# Designing a minibinder against a RelE/ParE family toxin

The target is a bacterial toxin of the RelE/ParE family, from a type II toxin-antitoxin system. Its site joins an N-terminal strand to helical surfaces where hydrophobic and acidic side chains mix.

Target sequence: MKVRFLEIAEIELDQAVHWYGAQAPGLGDAFLIEVLSAADRIASLPEAWHLLGKGIRRCRLSRFPYGLIYTIDDGIVLVLAVAHLHRRPDYWRDRLQR

Starting binder, 91 residues: QEEEEEEEEESRKFFRTIRKRREMMQRLPNLDARIKLYFIRHYLRRIRAFRRRVGVELEEEEELLREEEEEEEEVEEEVEEEEEEERRRRR

Here is the predicted structure of the unmutated complex.
Amino acid sequence: MKVRFLEIAEIELDQAVHWYGAQAPGLGDAFLIEVLSAADRIASLPEAWHLLGKGIRRCRLSRFPYGLIYTIDDGIVLVLAVAHLHRRPDYWRDRLQR
Amino acid sequence: QEEEEEEEEESRKFFRTIRKRREMMQRLPNLDARIKLYFIRHYLRRIRAFRRRVGVELEEEEELLREEEEEEEEVEEEVEEEEEEERRRRR
Repeated sequence: MKVRFLEIAEIELDQAVHWYGAQAPGLGDAFLIEVLSAADRIASLPEAWHLLGKGIRRCRLSRFPYGLIYTIDDGIVLVLAVAHLHRRPDYWRDRLQR
Repeated sequence: QEEEEEEEEESRKFFRTIRKRREMMQRLPNLDARIKLYFIRHYLRRIRAFRRRVGVELEEEEELLREEEEEEEEVEEEVEEEEEEERRRRR
């Protein structure tokens, strides 16, 4: 199944990568690997991950306190957010409307 | 001595990470081209920075850099195709 990221989710990804890269050598690289792993899990079994409601789901990264927030739209996985798990729940809710 | 061991370990982890990224992306042929390009460019920047700081001594590492640059070109073409298709849909 095709996996796309919203531009705002790409920005969140880039922000997290830079933040972790500043914390320790190679940590940003590892974060990207974890994002690829989560995308692979979602693409393989799109309906297997935690349901947040309204068709929106979350797949957590195993090594970082982040999750990919996504929905399935027209047979495509659309990643709405690369979200730190301690942020306000559903801060990404309005992204589907625009 | 300890500094040398840490640098060698960092190098091994770095190149292992690049190989893992490539293997995983081969398993995700349907990943959007723009995000694929972001991943590739990130690691290219990291390879180039690593070479400036430490130097690349092995032929295998130089081959990996060439392969990443080739992949970047391929995915850049994919992005251009996807952006052109998107513009057509908007018209």

All structures and binding changes here come from computation, not experiment. Each variant modifies the template, meaning the best design so far, and is compared with it. Replacements always belong to the binder, whose first two helices and connecting loop face the site.

## The loop and second helix

What is the call on Asp32Arg with Glu82Ala: keep, cut or indifferent?

Result: Cut; predicted binding worsens sharply. In the loop, Asp32 hydrogen-bonds backbone to backbone with target Val3 and touches target Arg4, while third-helix Glu82 grazes target Lys2. The variant has no reliable pose. Repulsion between Arg32 and target Arg4 is one possibility.

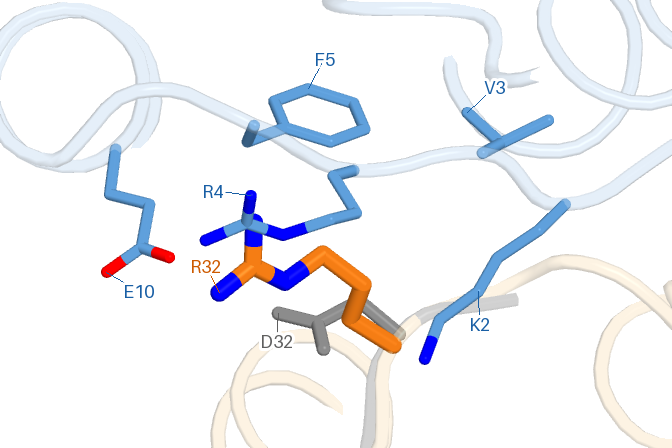
Asp32Arg laid onto the earlier pose near target Val3, Arg4 and Glu10, with the old side chain gray, the new orange and target residues blue. In every panel, a dashed line is a polar contact in that particular model; the text goes by what most predictions agree on, which may be fewer bonds.

Is there a binding penalty from Asp32Pro?

Result: Yes, a predicted penalty. Proline rests against target Val3, Arg4 and Phe5 but, lacking an amide hydrogen, loses the backbone bond. First-helix contacts also shift, so the cost may not be purely local.

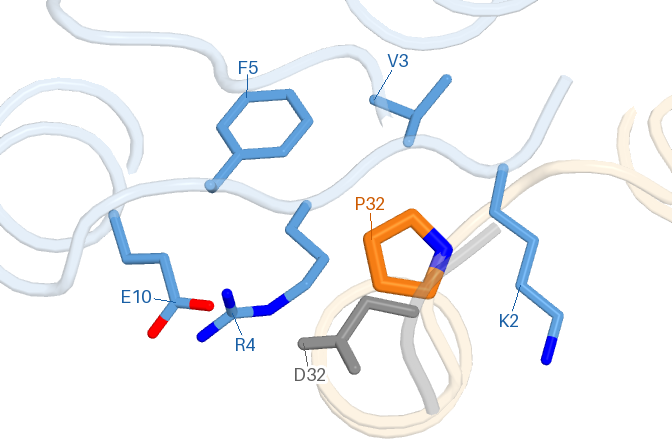
Asp32Pro beside target Val3, Arg4 and Phe5.

Do Ile35Thr and Hiswith42Phe make a better or a worse binder?

Result: A worse one, as modelled. In the second helix, Thr35 bonds to target Phe5's backbone but abandons isoleucine's packing against target Glu10 and Leu13. Phe42 reaches target Asp14 and Val17 but forfeits histidine's hydrogen bond to target Asp29. Either loss could matter.

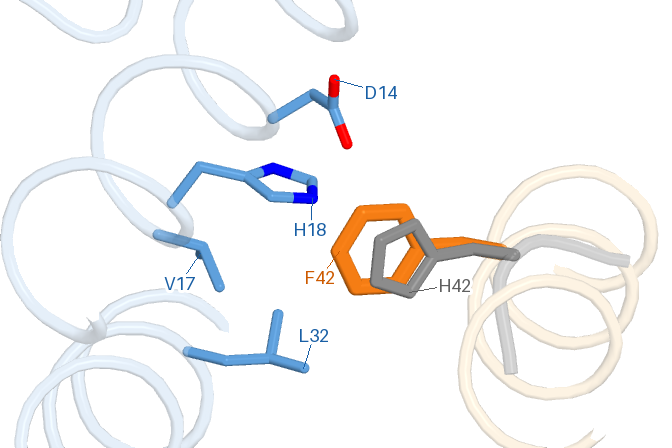
His42Phe near target Asp14, Val17 and Leu32, with the old binder laid onto the new pose.

Would Tyr38Asp hurt the binder's grip?

Result: Yes, it is predicted to weaken greatly, with no dependable pose. Second-helix Tyr38 covers target Leu13 and Leu32 and hydrogen-bonds to target Asp14. Aspartate probably fails by removing that cover and bringing negative charge to an acidic neighborhood.

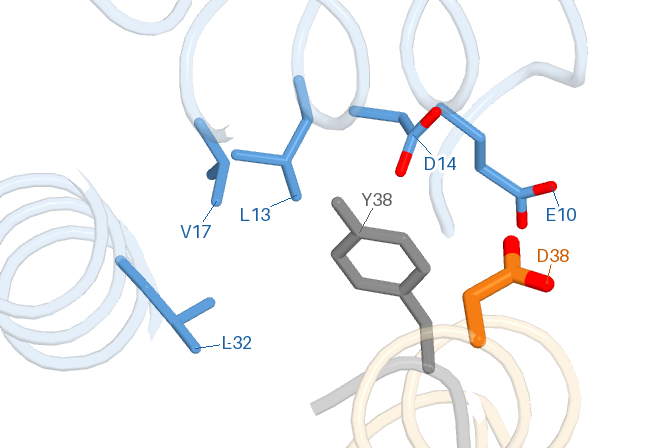
Tyr38Asp among target Leu13, Asp14 and Leu32.

What do Tyr43Phe and Arg89Glu do to affinity?

Result: They raise predicted affinity, and both enter the template. Second-helix Phe43 stays against target Asp29, losing tyrosine's bond to that residue's backbone and its contact with target Leu32. Third-helix position 89 has no steady contact either way. The contacts do not explain the gain.

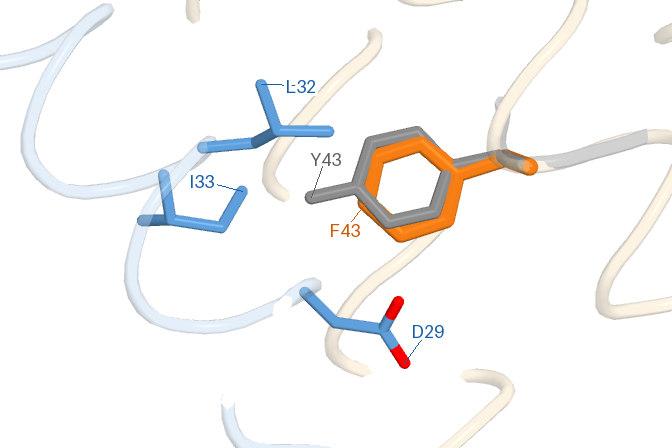
Tyr43Phe near target Asp29, Leu32 and Ile33.

Keep, cut or indifferent for Phe43His?

Result: Cut; modelled binding worsens. Phenylalanine presses against target Asp29, whereas histidine only brushes it and target Leu32. The smaller, more polar ring seems to fill this space less well.

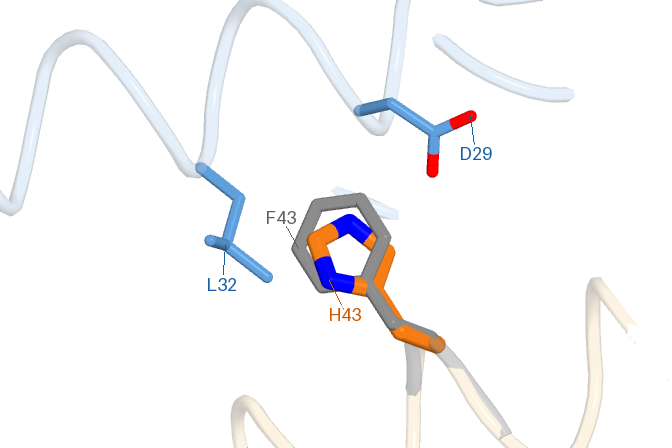
Phe43His beside target Asp29 and Leu32.

## Around the target's Asp29–Asp40 helix

Any penalty from Leu28Arg with Arg46Leu?

Result: Yes, a large predicted one, and the pose becomes uncertain. Loop residue Leu28 lies against target Ala39 and Asp40, and second-helix Arg46 forms a salt bridge with target Asp29. Swapping hydrophobic and charged character plausibly disrupts both sites.

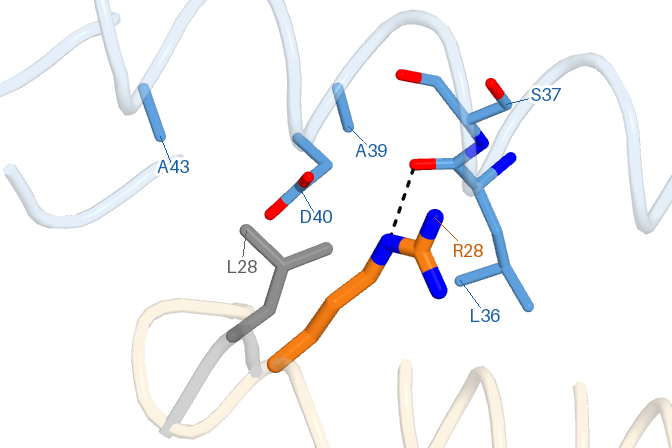
Leu28Arg near target Leu36, Ala39 and Asp40.

Do Phe14Tyr and Arg21Lys yield a better or a worse binder?

Result: A worse binder, by prediction. Both sit in the first helix. Position 14 grazes target Asp29 with either ring, but Lys21 scarcely reaches target Leu36, where arginine packs against both Ile33 and Leu36. Charge alone may not replace arginine's reach.

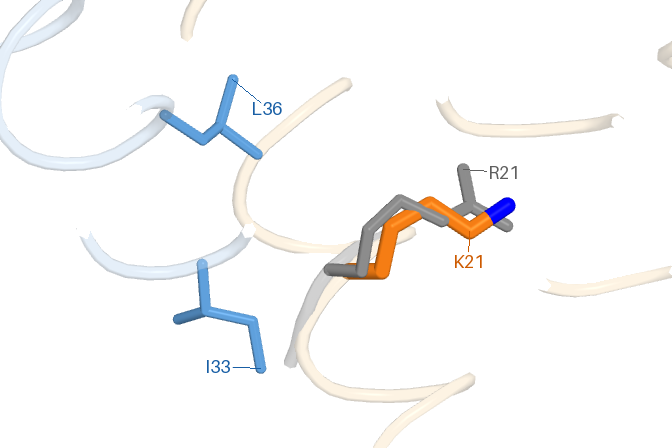
Arg21Lys facing target Ile33 and Leu36.

Would Asn30His with Arg46Lys loosen the grip?

Result: Yes, binding is expected to weaken. In the loop, His30 retains the backbone bond to target Val3 and adds contact with target Met1. Lys46 preserves the salt bridge to target Asp29. The contacts offer no clear reason for the decline.

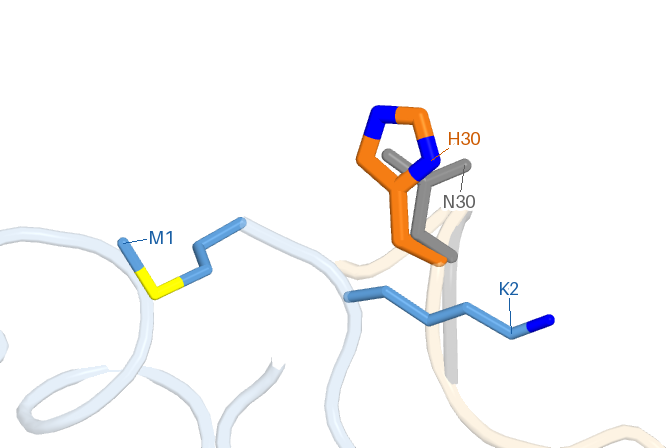
Asn30His beside target Met1 and Lys2.

How do Leu31Ile and His42Lys affect affinity?

Result: They lower predicted affinity steeply, leaving no trustworthy pose. Leu31 in the loop touches target Val3, while His42 bonds to target Asp29 and rests on target Leu32. Altered branching or the missing ring could be responsible.

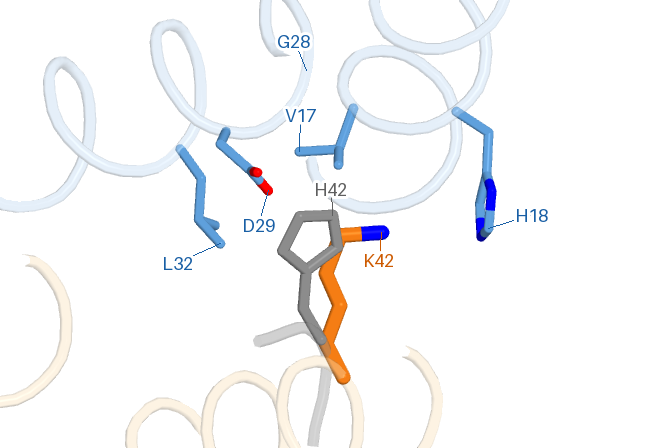
His42Lys near target Val17, Asp29 and Leu32.

What is the call on Met24Ile with Phe39Ser?

Result: Keep; predicted binding improves, and both join the template. First-helix Ile24 holds target Leu36 and Ser37 but releases Ile33. Second-helix Ser39 keeps only target Leu32, giving up Leu13 and Leu36. Meanwhile, binder Asp32 gains a bond to target Phe5's backbone, and binder Phe43 reaches target Ile33. Less bulk may let the surfaces settle together, though neither replacement is tested alone.

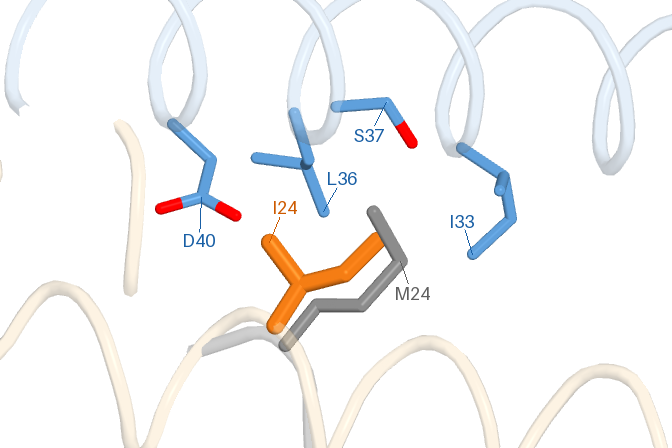
Met24Ile against target Ile33, Leu36 and Ser37.

Is there a penalty for Arg21Leu with Arg34Gln?

Result: Yes, the model predicts one. Leu21 keeps target Ile33 and adds Asp29, but binder Thr17 and Lys20 slip off Ile33. In the second helix, Gln34 loses arginine's salt bridge to target Glu10 and its bond to target Phe5's backbone, a plausible part of the cost.

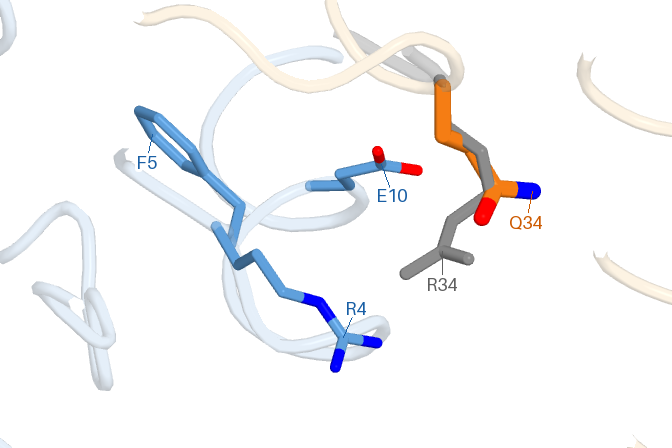
Arg34Gln near target Arg4, Phe5 and Glu10.

Is the binder better or worse with Leu28Met and Tyr38Trp?

Result: Worse, as computed. Met28 keeps leucine's contacts. Trp38 reaches target Val17 but loses target Leu13 and the hydrogen bond to target Asp14, suggesting that a bigger ring cannot stand in for tyrosine's fit and hydroxyl.

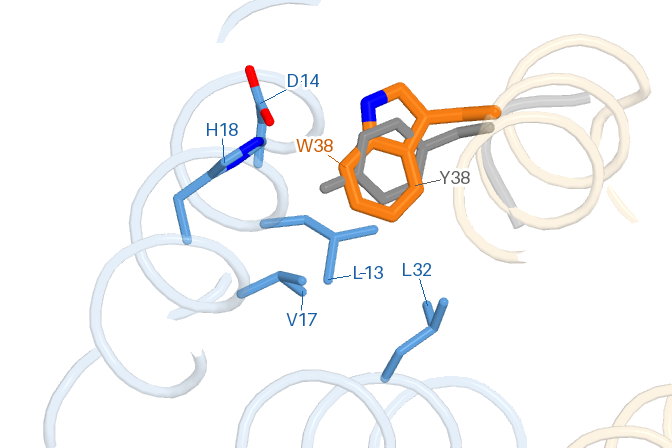
Tyr38Trp among target Leu13, Asp14, Val17 and Leu32.

## The first helix and loop

Would Thr17His hurt the grip?

Result: No, predicted binding holds about steady, and the template stays unchanged. This first-helix histidine adds target Asp29 and Ala30 to threonine's contact with Ile33. Binder Arg21 and Arg27 lose packing, perhaps offsetting the gain.

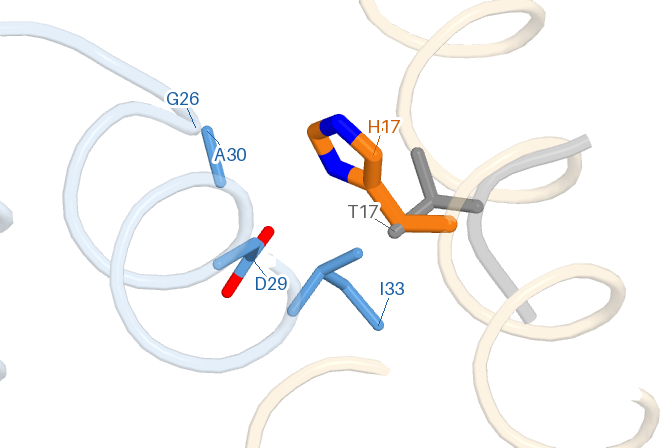
Thr17His beside target Asp29, Ala30 and Ile33.

What does Thr17His with Asn30Gly do to affinity?

Result: It raises modelled affinity, and both are carried forward. His17 makes the same contacts as it does alone, which points to glycine or the combination. Gly30 drops contact with target Lys2 but keeps the backbone bond to target Val3, while binder Leu28 gains target Val3 and Ala43. Glycine's flexibility may help seat the loop.

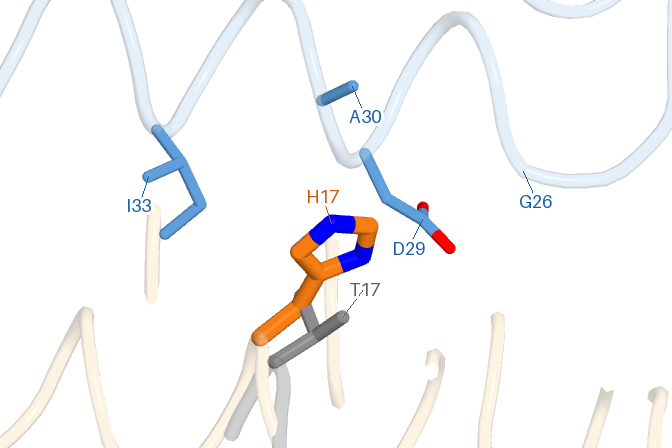
Thr17His in the paired variant, near target Asp29, Ala30 and Ile33.

Keep, cut or indifferent for Arg21Ala?

Result: Cut; computed binding worsens. Arginine lies against target Leu36, which alanine hardly reaches, and binder His17 and Lys20 also lose contacts. The long side chain appears to steady this stretch of helix.

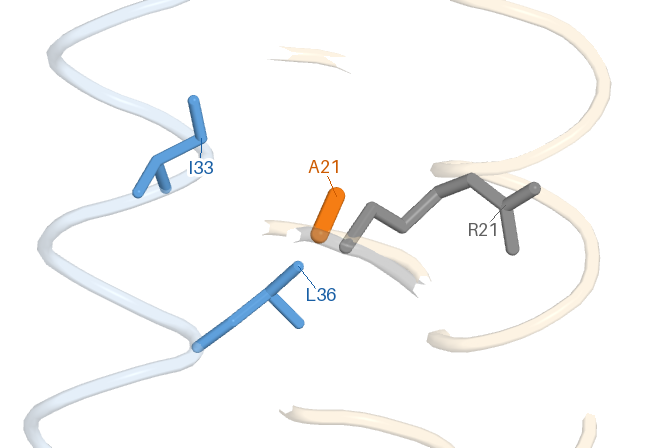
Arg21Ala facing target Ile33 and Leu36.

Any penalty from Arg21Ala with Leu28Ser?

Result: Yes, a penalty is predicted. Ser28 trades packing against target Val3, Ala39 and Ala43 for a hydrogen bond to target Asp40. Ala21 is already unfavorable alone, so serine's share is unclear, but the new bond brings no rescue.

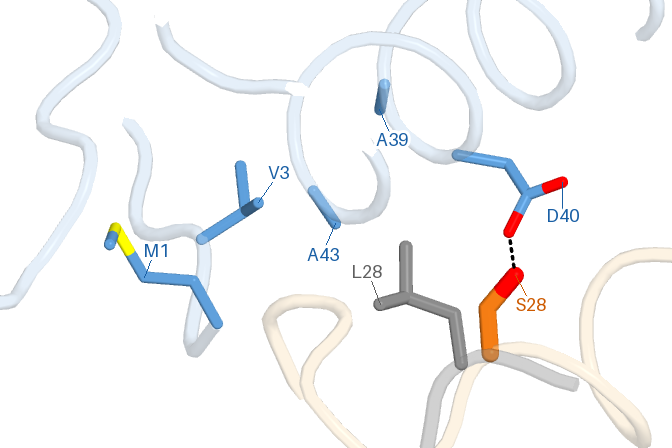
Leu28Ser near target Val3, Ala39, Asp40 and Ala43.

Does Phe14Leu make a better or a worse binder?

Result: A better binder, by prediction, and it becomes the template. Both side chains only skim target Asp29, so the contacts leave this unexplained. Leucine's stronger preference for helices might contribute.

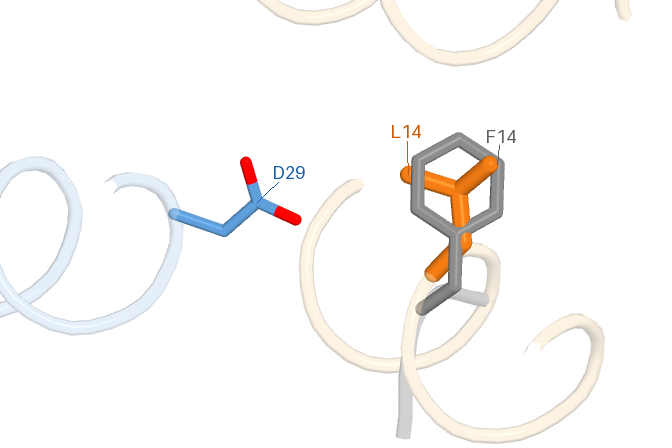
Phe14Leu near target Asp29.

Would Asp32Pro with Leu58Asn weaken the grip?

Result: No, binding is expected to stay about level, and the template stands. Pro32 touches only target Val3, giving up hydrogen bonds to the target strand and a salt bridge with target Arg4. Position 58, in another loop, has no steady contact either way. Proline's earlier penalty apparently depends on the surrounding sequence.

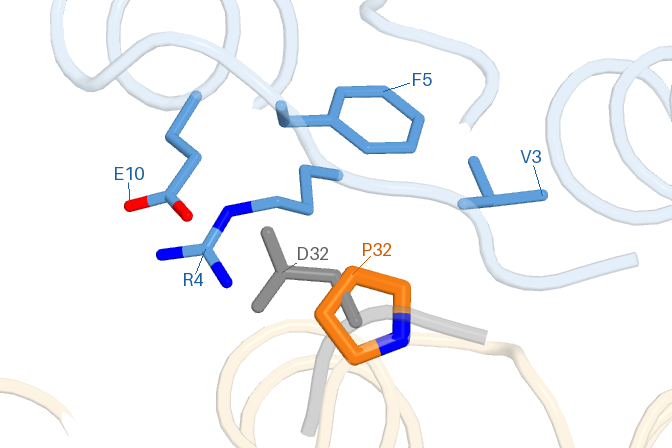
Asp32Pro in the later template, beside target Val3, Arg4 and Phe5.

## What the target wants

The best design carries Phe14Leu, Thr17His, Met24Ile, Asn30Gly, Phe39Ser, Tyr43Phe and Arg89Glu. It has a confidently modelled interface and is predicted to bind far better than the starting binder.

Final sequence: QEEEEEEEEESRKLFRHIRKRREIMQRLPGLDARIKLYSIRHFLRRIRAFRRRVGVELEEEEELLREEEEEEEEVEEEVEEEEEEERRERR

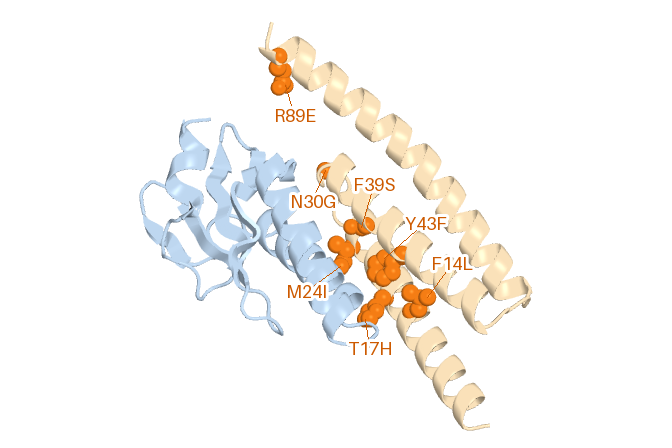
The whole final complex, target pale blue and binder pale orange, with side chains that differ from the start as orange spheres.

Along the target's strand, the predictions favor a loop that offers backbone hydrogen bonds to Val3, with glycine at binder position 30 and aspartate at 32, although proline is tolerated there in one setting.

On the target's helices, they favor hydrophobic packing edged by polar partners. Binder Tyr38 covers target Leu13 and Leu32 while bonding to Asp14, and binder Phe43 lies over target Leu32 and Ile33. Binder Arg21 and Ile24 meet target Leu36, and binder Leu28 and Ile35 supply further nonpolar contact. Binder Arg27 pairs with target Asp40, binder Arg34 with target Glu10, and binder His42 and Arg46 with target Asp29.

The predictions argue against an acid at binder position 38, histidine at 43 and shortening Arg21. With less certainty, since the replacements come in pairs, they also disfavor arginine at 28 or 32 and replacing His42. Extra bulk is no guarantee of improvement: the favored design has smaller side chains at 14, 30 and 39.